Nanobody design against the HicB protein

The target was HicB, a protein from Gammaproteobacteria, and the sequence used may be a single domain of it. Its binding site combined strands, a helix bearing hydrophobic side chains, and neighboring loops.

Target sequence: MKYKGYEAVIKFDENDDCLIGKVINIEAPTAIVFEAQSVAKLKTEFHAMIDFYLQICKEKNINPKKPMSGKMTIRMSSETHANLLATAHTQGMSANKFINNAIEQRLQS

Starting nanobody (VHH) sequence: DVQLVESGGGLVHPGGSLRLSCAASGRTFSIKAMGWFRQAPGKDREFVAAIFVRHGITYYADSVQGRFTISRDNDKNSVYLQMNSLKPEDTAVYYCAALKRGIFLDSLALYDYWGRGTQVTVSS

Backbone model:
């Protein structure tokens, strides 16, 4: 679920018979976790928790952590750009998919 | 209200281990999260670790990741910090802190309750 650019995932907690929401696109160690007994109430709690986070940051003069959008702009040499496009084409994939695969492989190391 | 009492500090050699405890008393059912901060001499208080007490979700500062483990015992209203592979730079007063909301921040400003602190000294 999404609200004001923040994204949360939901899991069921068998031990407490509740739904747990966790914001996934906020820079660590900042974390926002919430819970409810139904999906409808969980959505309400999500919105309330994000609004509370933003409000308390404003009151305390703290810059709130922005949600990670998954979008960024990069610059490279013309040679690298041409090689990227040619290599991705040869492998039958988009430039975007090629770049994401390379980034994911590097982050694993 | 809520009182937090730390224990388990002491003197240890580099590479050694300590286990800190923080016991909560009072209106503890309102606590959603507990954590540890530390303050070295002449430095600002910094975040170490936190746990969401009901669900067990944990967060660590980069400097302690893989060496420190935060855990809970909800029956005793307590959290623990297992500190392994201790280094001289881990020398500090360690403070327990608690929140009534499910928001963990590396900012001191949002924590509702604090303990008095326990000294940890790592020296050769």
């Amino acid at each position: 679920m999404k609200y004001k650019g923040y994204e949360a995932v939901i899991k069921f907690d068998e031990n407490d018979d509740c739904l747990i929401g966790k914001v996934i696109n906020i820079e660590a160690p900042t974390a926002i976790v919430f819970e409810a007994q139904s999906v409808a109430k969980l959505k309400t709690e999500f919105h309330a928790m994000i609004d509370f986070y933003l409000q308390i940051c404003k009151e305390k003069n703290i810059n709130p952590k922005k949600p990670m959008s998954g979008k960024m702009t990069i610059r490279m040499s013309s040679e690298t750009h041409a090689n990227l496009l040619a290599t991705a084409h040869t492998q039958g994939m988009s430039a975007n998919k090629f770049i994401n695969n390379a980034i994911e492989q590097r982050l694993q190391s | 209200d809520v009182q937090l009492v730390e224990s388990g500090g002491g003197l240890v050699h580099p590479g050694g281990s300590l286990r800190l405890s923080c016991a909560a008393s009072g209106r503890t059912f309102s606590i959603k999260a507990m954590g540890w901060f530390r303050q070295a001499p002449g430095k600002d208080r910094e975040f170490v670790a936190a746990i969401f007490v009901r669900h067990g979700i944990t967060y660590y500062a980069d400097s302690v990741q893989g060496r420190f483990t935060i855990s809970r015992d909800n029956d005793k209203n307590s959290v623990y910090l297992q500190m392994n592979s201790l280094k001289p730079e881990d020398t500090a007063v360690y403070y327990c802190a608690a929140l009534k909301r499910g928001i963990f921040l590396d900012s001191l400003a949002l924590y509702d309750y604090w303990g008095r602190g326990t000294q940890v000294t790592v020296s050769s």

Numbering is sequential along each chain and follows no antibody scheme. All structures and all effects of mutations were computed, not measured. Each candidate mutated the reference, meaning the best binder so far, and its mutations were kept only if it became the new reference.

1. I57V in CDR2 and G102V in CDR3 changed residues that grazed target I20 and target V33 and M49, respectively. This variant was a weaker predicted binder than the reference. It could not be placed reliably on the target, so the cause remained unclear.

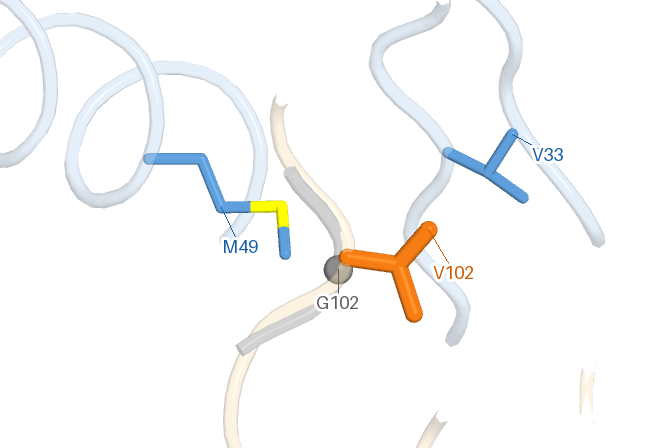
G102V with target V33 and M49, showing the old side chain in gray, the new one in orange and target residues in blue. Only one of the repeated predictions is pictured each time, with dashes for its possible hydrogen bonds; the text counts only contacts that most of the models share.

2. H55R replaced a CDR2 histidine that lay against target I20 and E35 and hydrogen-bonded to the latter, while D106N replaced a CDR3 aspartate resting on target P29. The pair weakened the modelled interaction. No dependable binding mode emerged, and either the longer arginine or the lost negative charge may have been responsible.

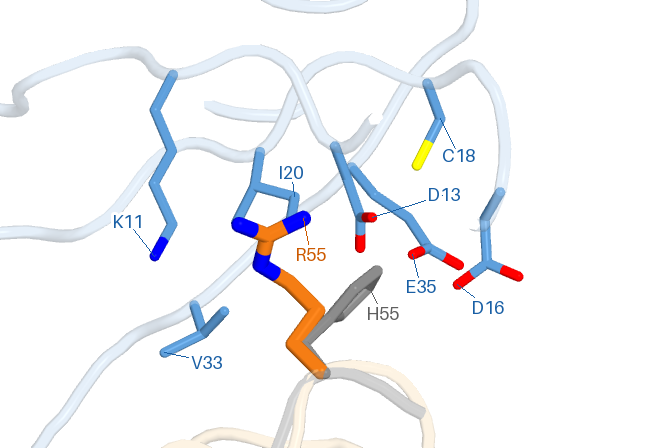
H55R, laid onto the earlier design's pose, with target K11, D13, D16, C18, I20, V33 and E35.

3. Y59M in CDR2 and F104V in CDR3 removed rings that only brushed target K22 and V33, and target A31, respectively. With these mutations, predicted binding went up, and the candidate became the reference. Binder M59 packed against target P29 and A31, and binder V104 formed a backbone-to-backbone hydrogen bond with target A31. Binder F52 also gained target A31, and binder I57 gained target K22. The slimmer side chains may have let the loops sit closer.

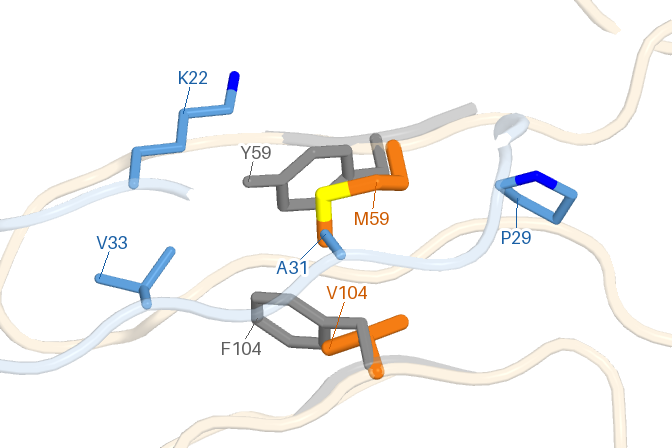
F104V and Y59M with target K22, P29, A31 and V33.

4. I57V, G102T, L105I and D106E came together. The isoleucine had contacted target K22 and V33, the glycine had paired backbones with target V33, the leucine had met target T30 and Y53, and the aspartate target P29. The variant was predicted to bind more weakly. Binder T102 hydrogen-bonded to target E45 instead, binder V57 and I105 made only glancing contact, and binder K32 lost its salt bridge to target E35. A new hydrogen bond from binder E106 to the target T30 backbone apparently did not compensate.

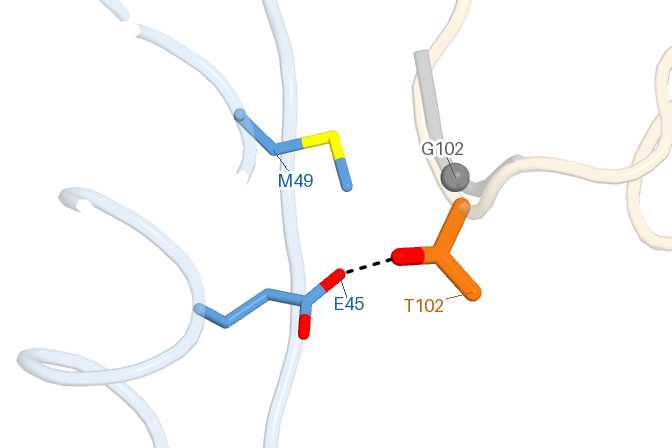
G102T with target E45 and M49, the old binder laid onto the new pose.

5. R101Y, G102L, V104F and L110D altered CDR3, where positions 101 and 110 rested on target F52 and I56, and positions 102 and 104 paired backbones with target V33 and A31. The set greatly weakened the predicted interaction. The complex was too uncertain to read, though bulk along the paired backbone or a charge beside target I56 could have interfered.

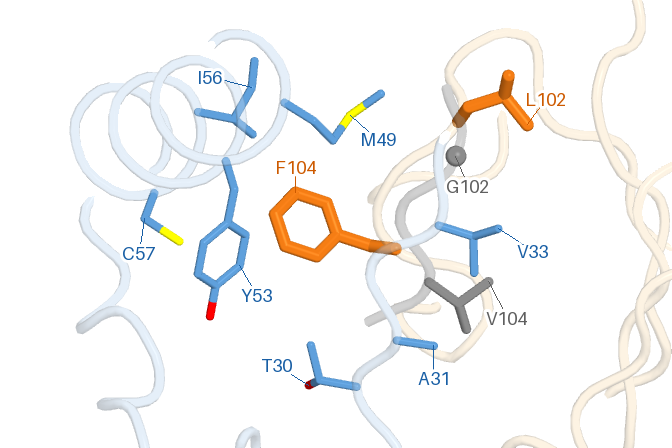
V104F and G102L with target T30, A31, V33, M49, Y53, I56 and C57.

6. V104R and D106N changed the valine backbone-bonded to target A31 and the aspartate on target P29. Predicted binding fell sharply, and the binder found no settled position. Both mutations made CDR3 more positive, which may have suited this largely nonpolar patch poorly.

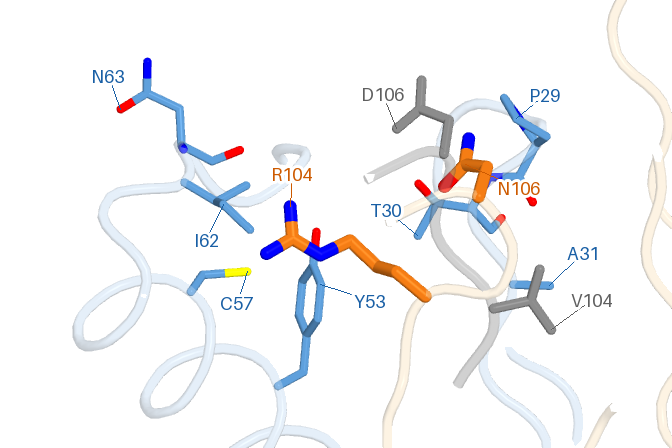
V104R and D106N, laid onto the earlier design's pose, with target P29, T30, A31, Y53, C57, I62 and N63.

7. R101F, G102H, I103V and S107A changed the arginine on target F52, the glycine paired with target V33, the isoleucine among target I32, M49, F52 and Y53, and a serine skimming target I62. The variant was a weaker binder in the prediction. Binder F101 and A107 kept the old contacts, and binder H102 kept the pairing while adding contacts with target V33 and M49. However, the shorter binder V103 no longer reached target F52, and binder K32 lost its salt bridge, losses that may have outweighed the gains.

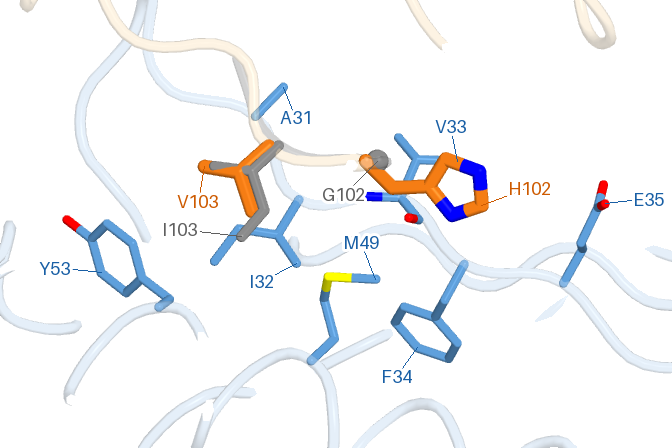
I103V and G102H with target A31, I32, V33, F34, E35, M49 and Y53.

8. K32I removed the CDR1 lysine bridged to target E35, while L105E, D106N and S107G changed residues lying on target T30 and Y53, on target P29, and at the edge of target I62, respectively. Together they severely weakened the computed interaction. No trustworthy arrangement was found, so a penalty for placing a charge beside target Y53 was only one possible explanation.

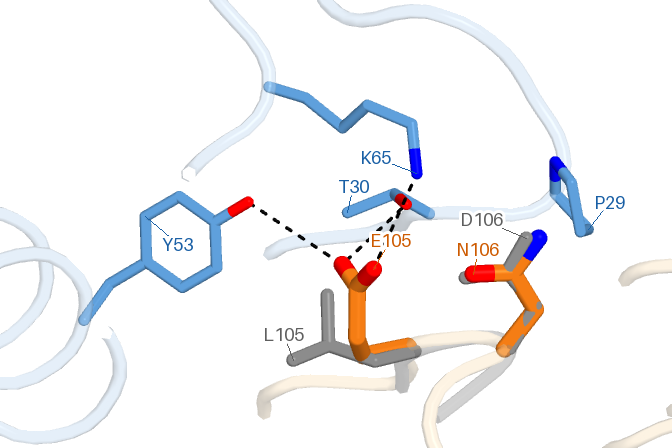
L105E and D106N with target P29, T30, Y53 and K65.

9. V104F restored the ring at the position paired with target A31, and L110I reshaped the leucine on target I56. With both, predicted binding went down. Binder F104 kept the backbone bond and reached target P29, but binder I110 scarcely met target I56. Isoleucine branches closer to the backbone than leucine and may have fitted the helix less well.

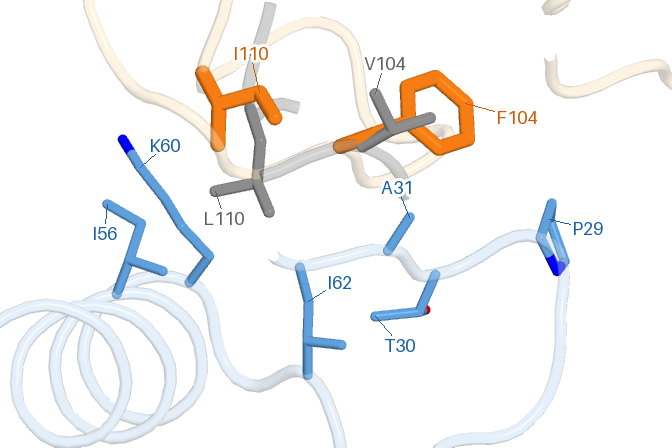
V104F and L110I with target P29, T30, A31, I56, K60 and I62.

10. V104L and L110Y changed the same partners of target A31 and I56. This variant was expected to bind more weakly than the reference. Binder Y110 stayed on target I56, but binder L104 lost the backbone bond, and binder F52, I57 and L105 each lost some packing. The lost pairing plausibly mattered more than new contacts from binder M59 and D106 to target T30.

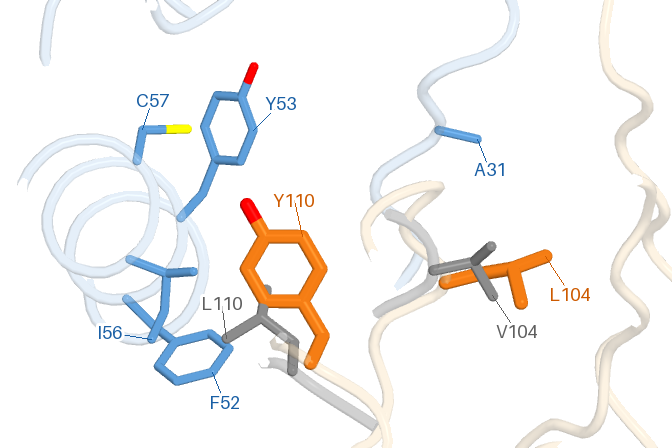
L110Y and V104L with target A31, F52, Y53, I56 and C57, the old binder laid onto the new pose.

11. F52Y and R54L changed a CDR2 ring on target A31 and V33 and an arginine salt-bridged to target D16 and E35, while G102R and L110N changed the partners of target V33 and I56. The combination weakened the modelled interaction by a large margin and left the binder's placement unresolved. Leucine cannot form salt bridges and asparagine offers little nonpolar surface, so several causes were plausible.

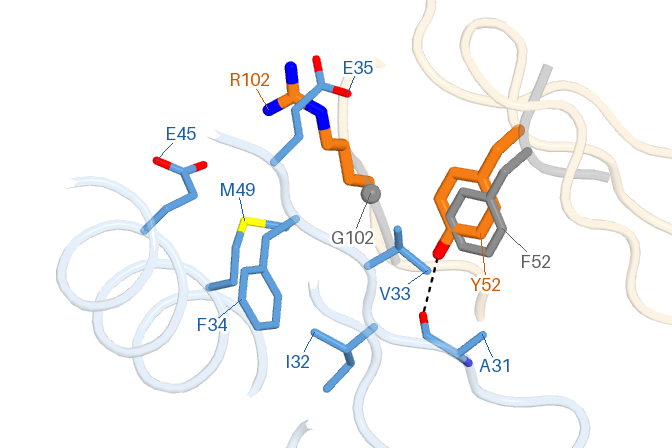
G102R and F52Y with target A31, I32, V33, F34, E35, E45 and M49.

12. A33T in CDR1 and L99N in CDR3 changed residues without consistent target contact, while R101Y and G102N changed the arginine on target F52 and the glycine paired with target V33. Predicted binding rose greatly, and this candidate became the reference. Binder Y101 spread across target F52, I56 and K60, and binder N102 kept the backbone bond while packing against target V33. Binder L105, S107 and A109 all gained target I62. This broader packing probably outweighed the loss of binder K32's salt bridge and some CDR2 contacts. Binder T33 and N99 still lacked regular contact, although they could have shaped the loops.

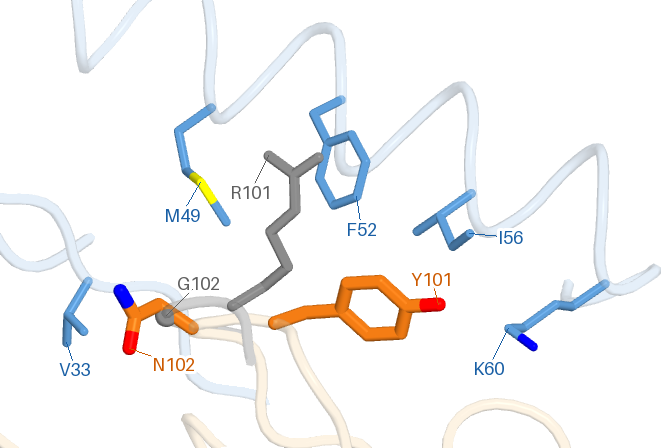
G102N and R101Y with target V33, M49, F52, I56 and K60.

13. Y101D replaced the ring on target F52, I56 and K60, and D106S the aspartate on target P29. The variant was a weaker predicted binder. Binder S106 still met target P29, but binder D101 retained only target F52, and binder I103 and L105 lost target I32 and Y53, respectively. A short, charged side chain probably covered the helix less well than a ring.

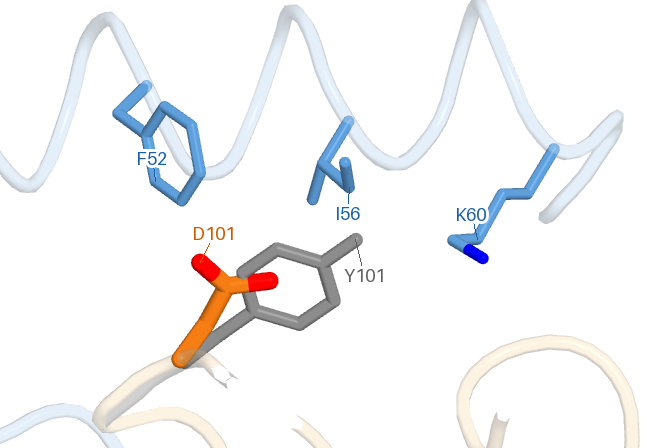
Y101D with target F52, I56 and K60.

14. R54G, I103Y, L105K and A109L changed the arginine bridged to target E35, the isoleucine among target I32, M49, F52 and Y53, the leucine on target T30, Y53 and I62, and the alanine on target I62. They weakened the predicted interaction drastically. No credible complex resulted, but crowding at binder position 103 and removal of the bridging charge were reasonable suspects.

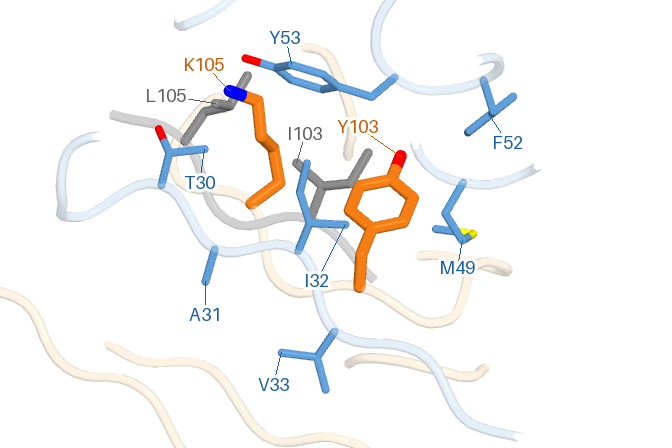
I103Y and L105K with target T30, A31, I32, V33, M49, F52 and Y53.

15. H55I replaced the histidine touching target I20 and hydrogen-bonded to target E35, and I103T the isoleucine among target I32, M49, F52 and Y53. Computed binding went down. Binder I55 lay against target I20 and V33 without the hydrogen bond, and binder T103 kept only target Y53. Threonine was probably too small and polar for this hydrophobic cluster, though the lost bond may also have counted.

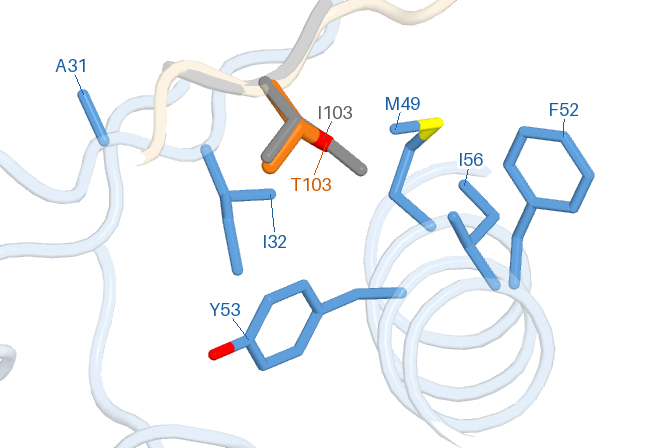
I103T with target A31, I32, M49, F52, Y53 and I56.

16. L105P replaced the leucine on target T30, Y53 and I62, and L110E a leucine that by then only grazed target K60 and I62. The variant was predicted to be a far weaker binder. Binder P105 held no lasting contact, binder S107 and A109 lost target I62, and binder Y101 lost target K60. Proline may have distorted CDR3, outweighing gains such as binder E110 lying on target I62 and a salt bridge from binder D106 to target K65.

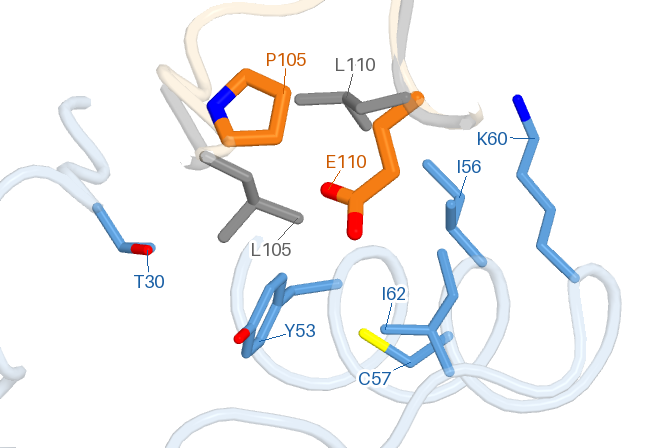
L105P and L110E with target T30, Y53, I56, C57, K60 and I62.

17. V104I enlarged the valine paired with target A31, and L105S shortened the leucine on target T30, Y53 and I62. The pair strengthened the predicted interaction, and the candidate became the reference. Binder I104 kept the backbone bond, binder S105 merely brushed target T30, and binder L110 settled onto target I56 and I62. Serine may have made room for that leucine. However, binder Y101 lost target K60 and binder I103 lost target I32, so the contacts explained the gain only partly.

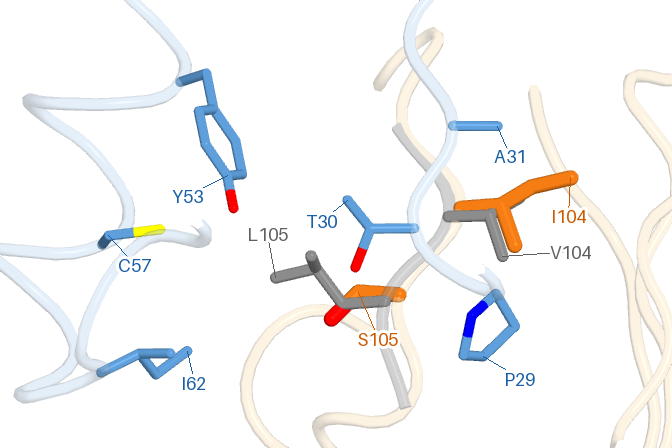
V104I and L105S with target P29, T30, A31, Y53, C57 and I62.

18. M59Y and S105L restored starting residues in place of the methionine on target A28, P29 and A31 and the serine skimming target T30. With these mutations, predicted binding dropped. Binder Y59 hydrogen-bonded to target K22 but lost target A28. Binder L105 regained its earlier contacts while binder L110 lost target I56 and I62, suggesting that the two leucines competed for space.

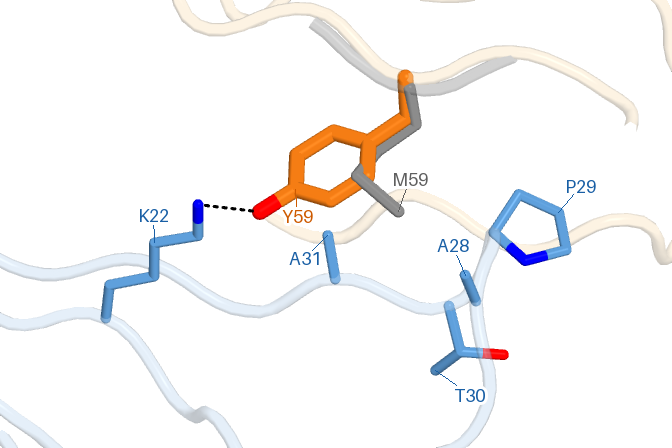
M59Y with target K22, A28, P29, T30 and A31.

Candidate 17 was the best design overall, carrying A33T, Y59M, L99N, R101Y, G102N, F104I and L105S relative to the start. Its predicted binding was far stronger than the starting design's, and its interface was modelled with confidence.

Final sequence: DVQLVESGGGLVHPGGSLRLSCAASGRTFSIKTMGWFRQAPGKDREFVAAIFVRHGITMYADSVQGRFTISRDNDKNSVYLQMNSLKPEDTAVYYCAANKYNIISDSLALYDYWGRGTQVTVSS

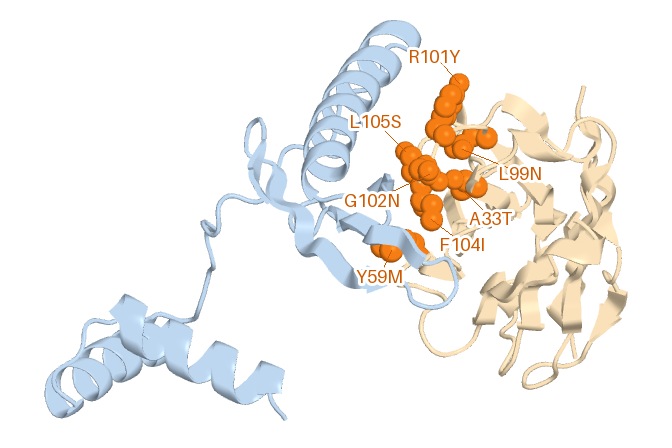
The whole final complex, with the target in pale blue, the binder in pale orange and side chains that differ from the start as orange spheres.

The predictions favored a CDR3 that paired its backbone with target V33 and A31 through binder N102 and a beta-branched residue, isoleucine or valine, at position 104. They also favored covering the target helix, with binder Y101 on target F52, binder I103 among target M49, F52 and Y53, and binder L110 on target I56, K60 and I62. Small residues at binder positions 105, 107 and 109 accompanied this fit, while binder D106 rested on target P29 and binder D112 formed a salt bridge with target K60.

In CDR2, the favored design placed binder F52 on target A31 and V33, a flexible methionine at position 59 on target A28, P29 and A31, and binder R54 and H55 as polar partners for target E35. Because mutations always came in groups, each preference remained an inference. With that caution, the predictions argued against shrinking or enlarging binder I103, replacing binder D106 or L110, putting aspartate at binder position 101, adding charge at binder positions 104 and 105, or placing proline at 105.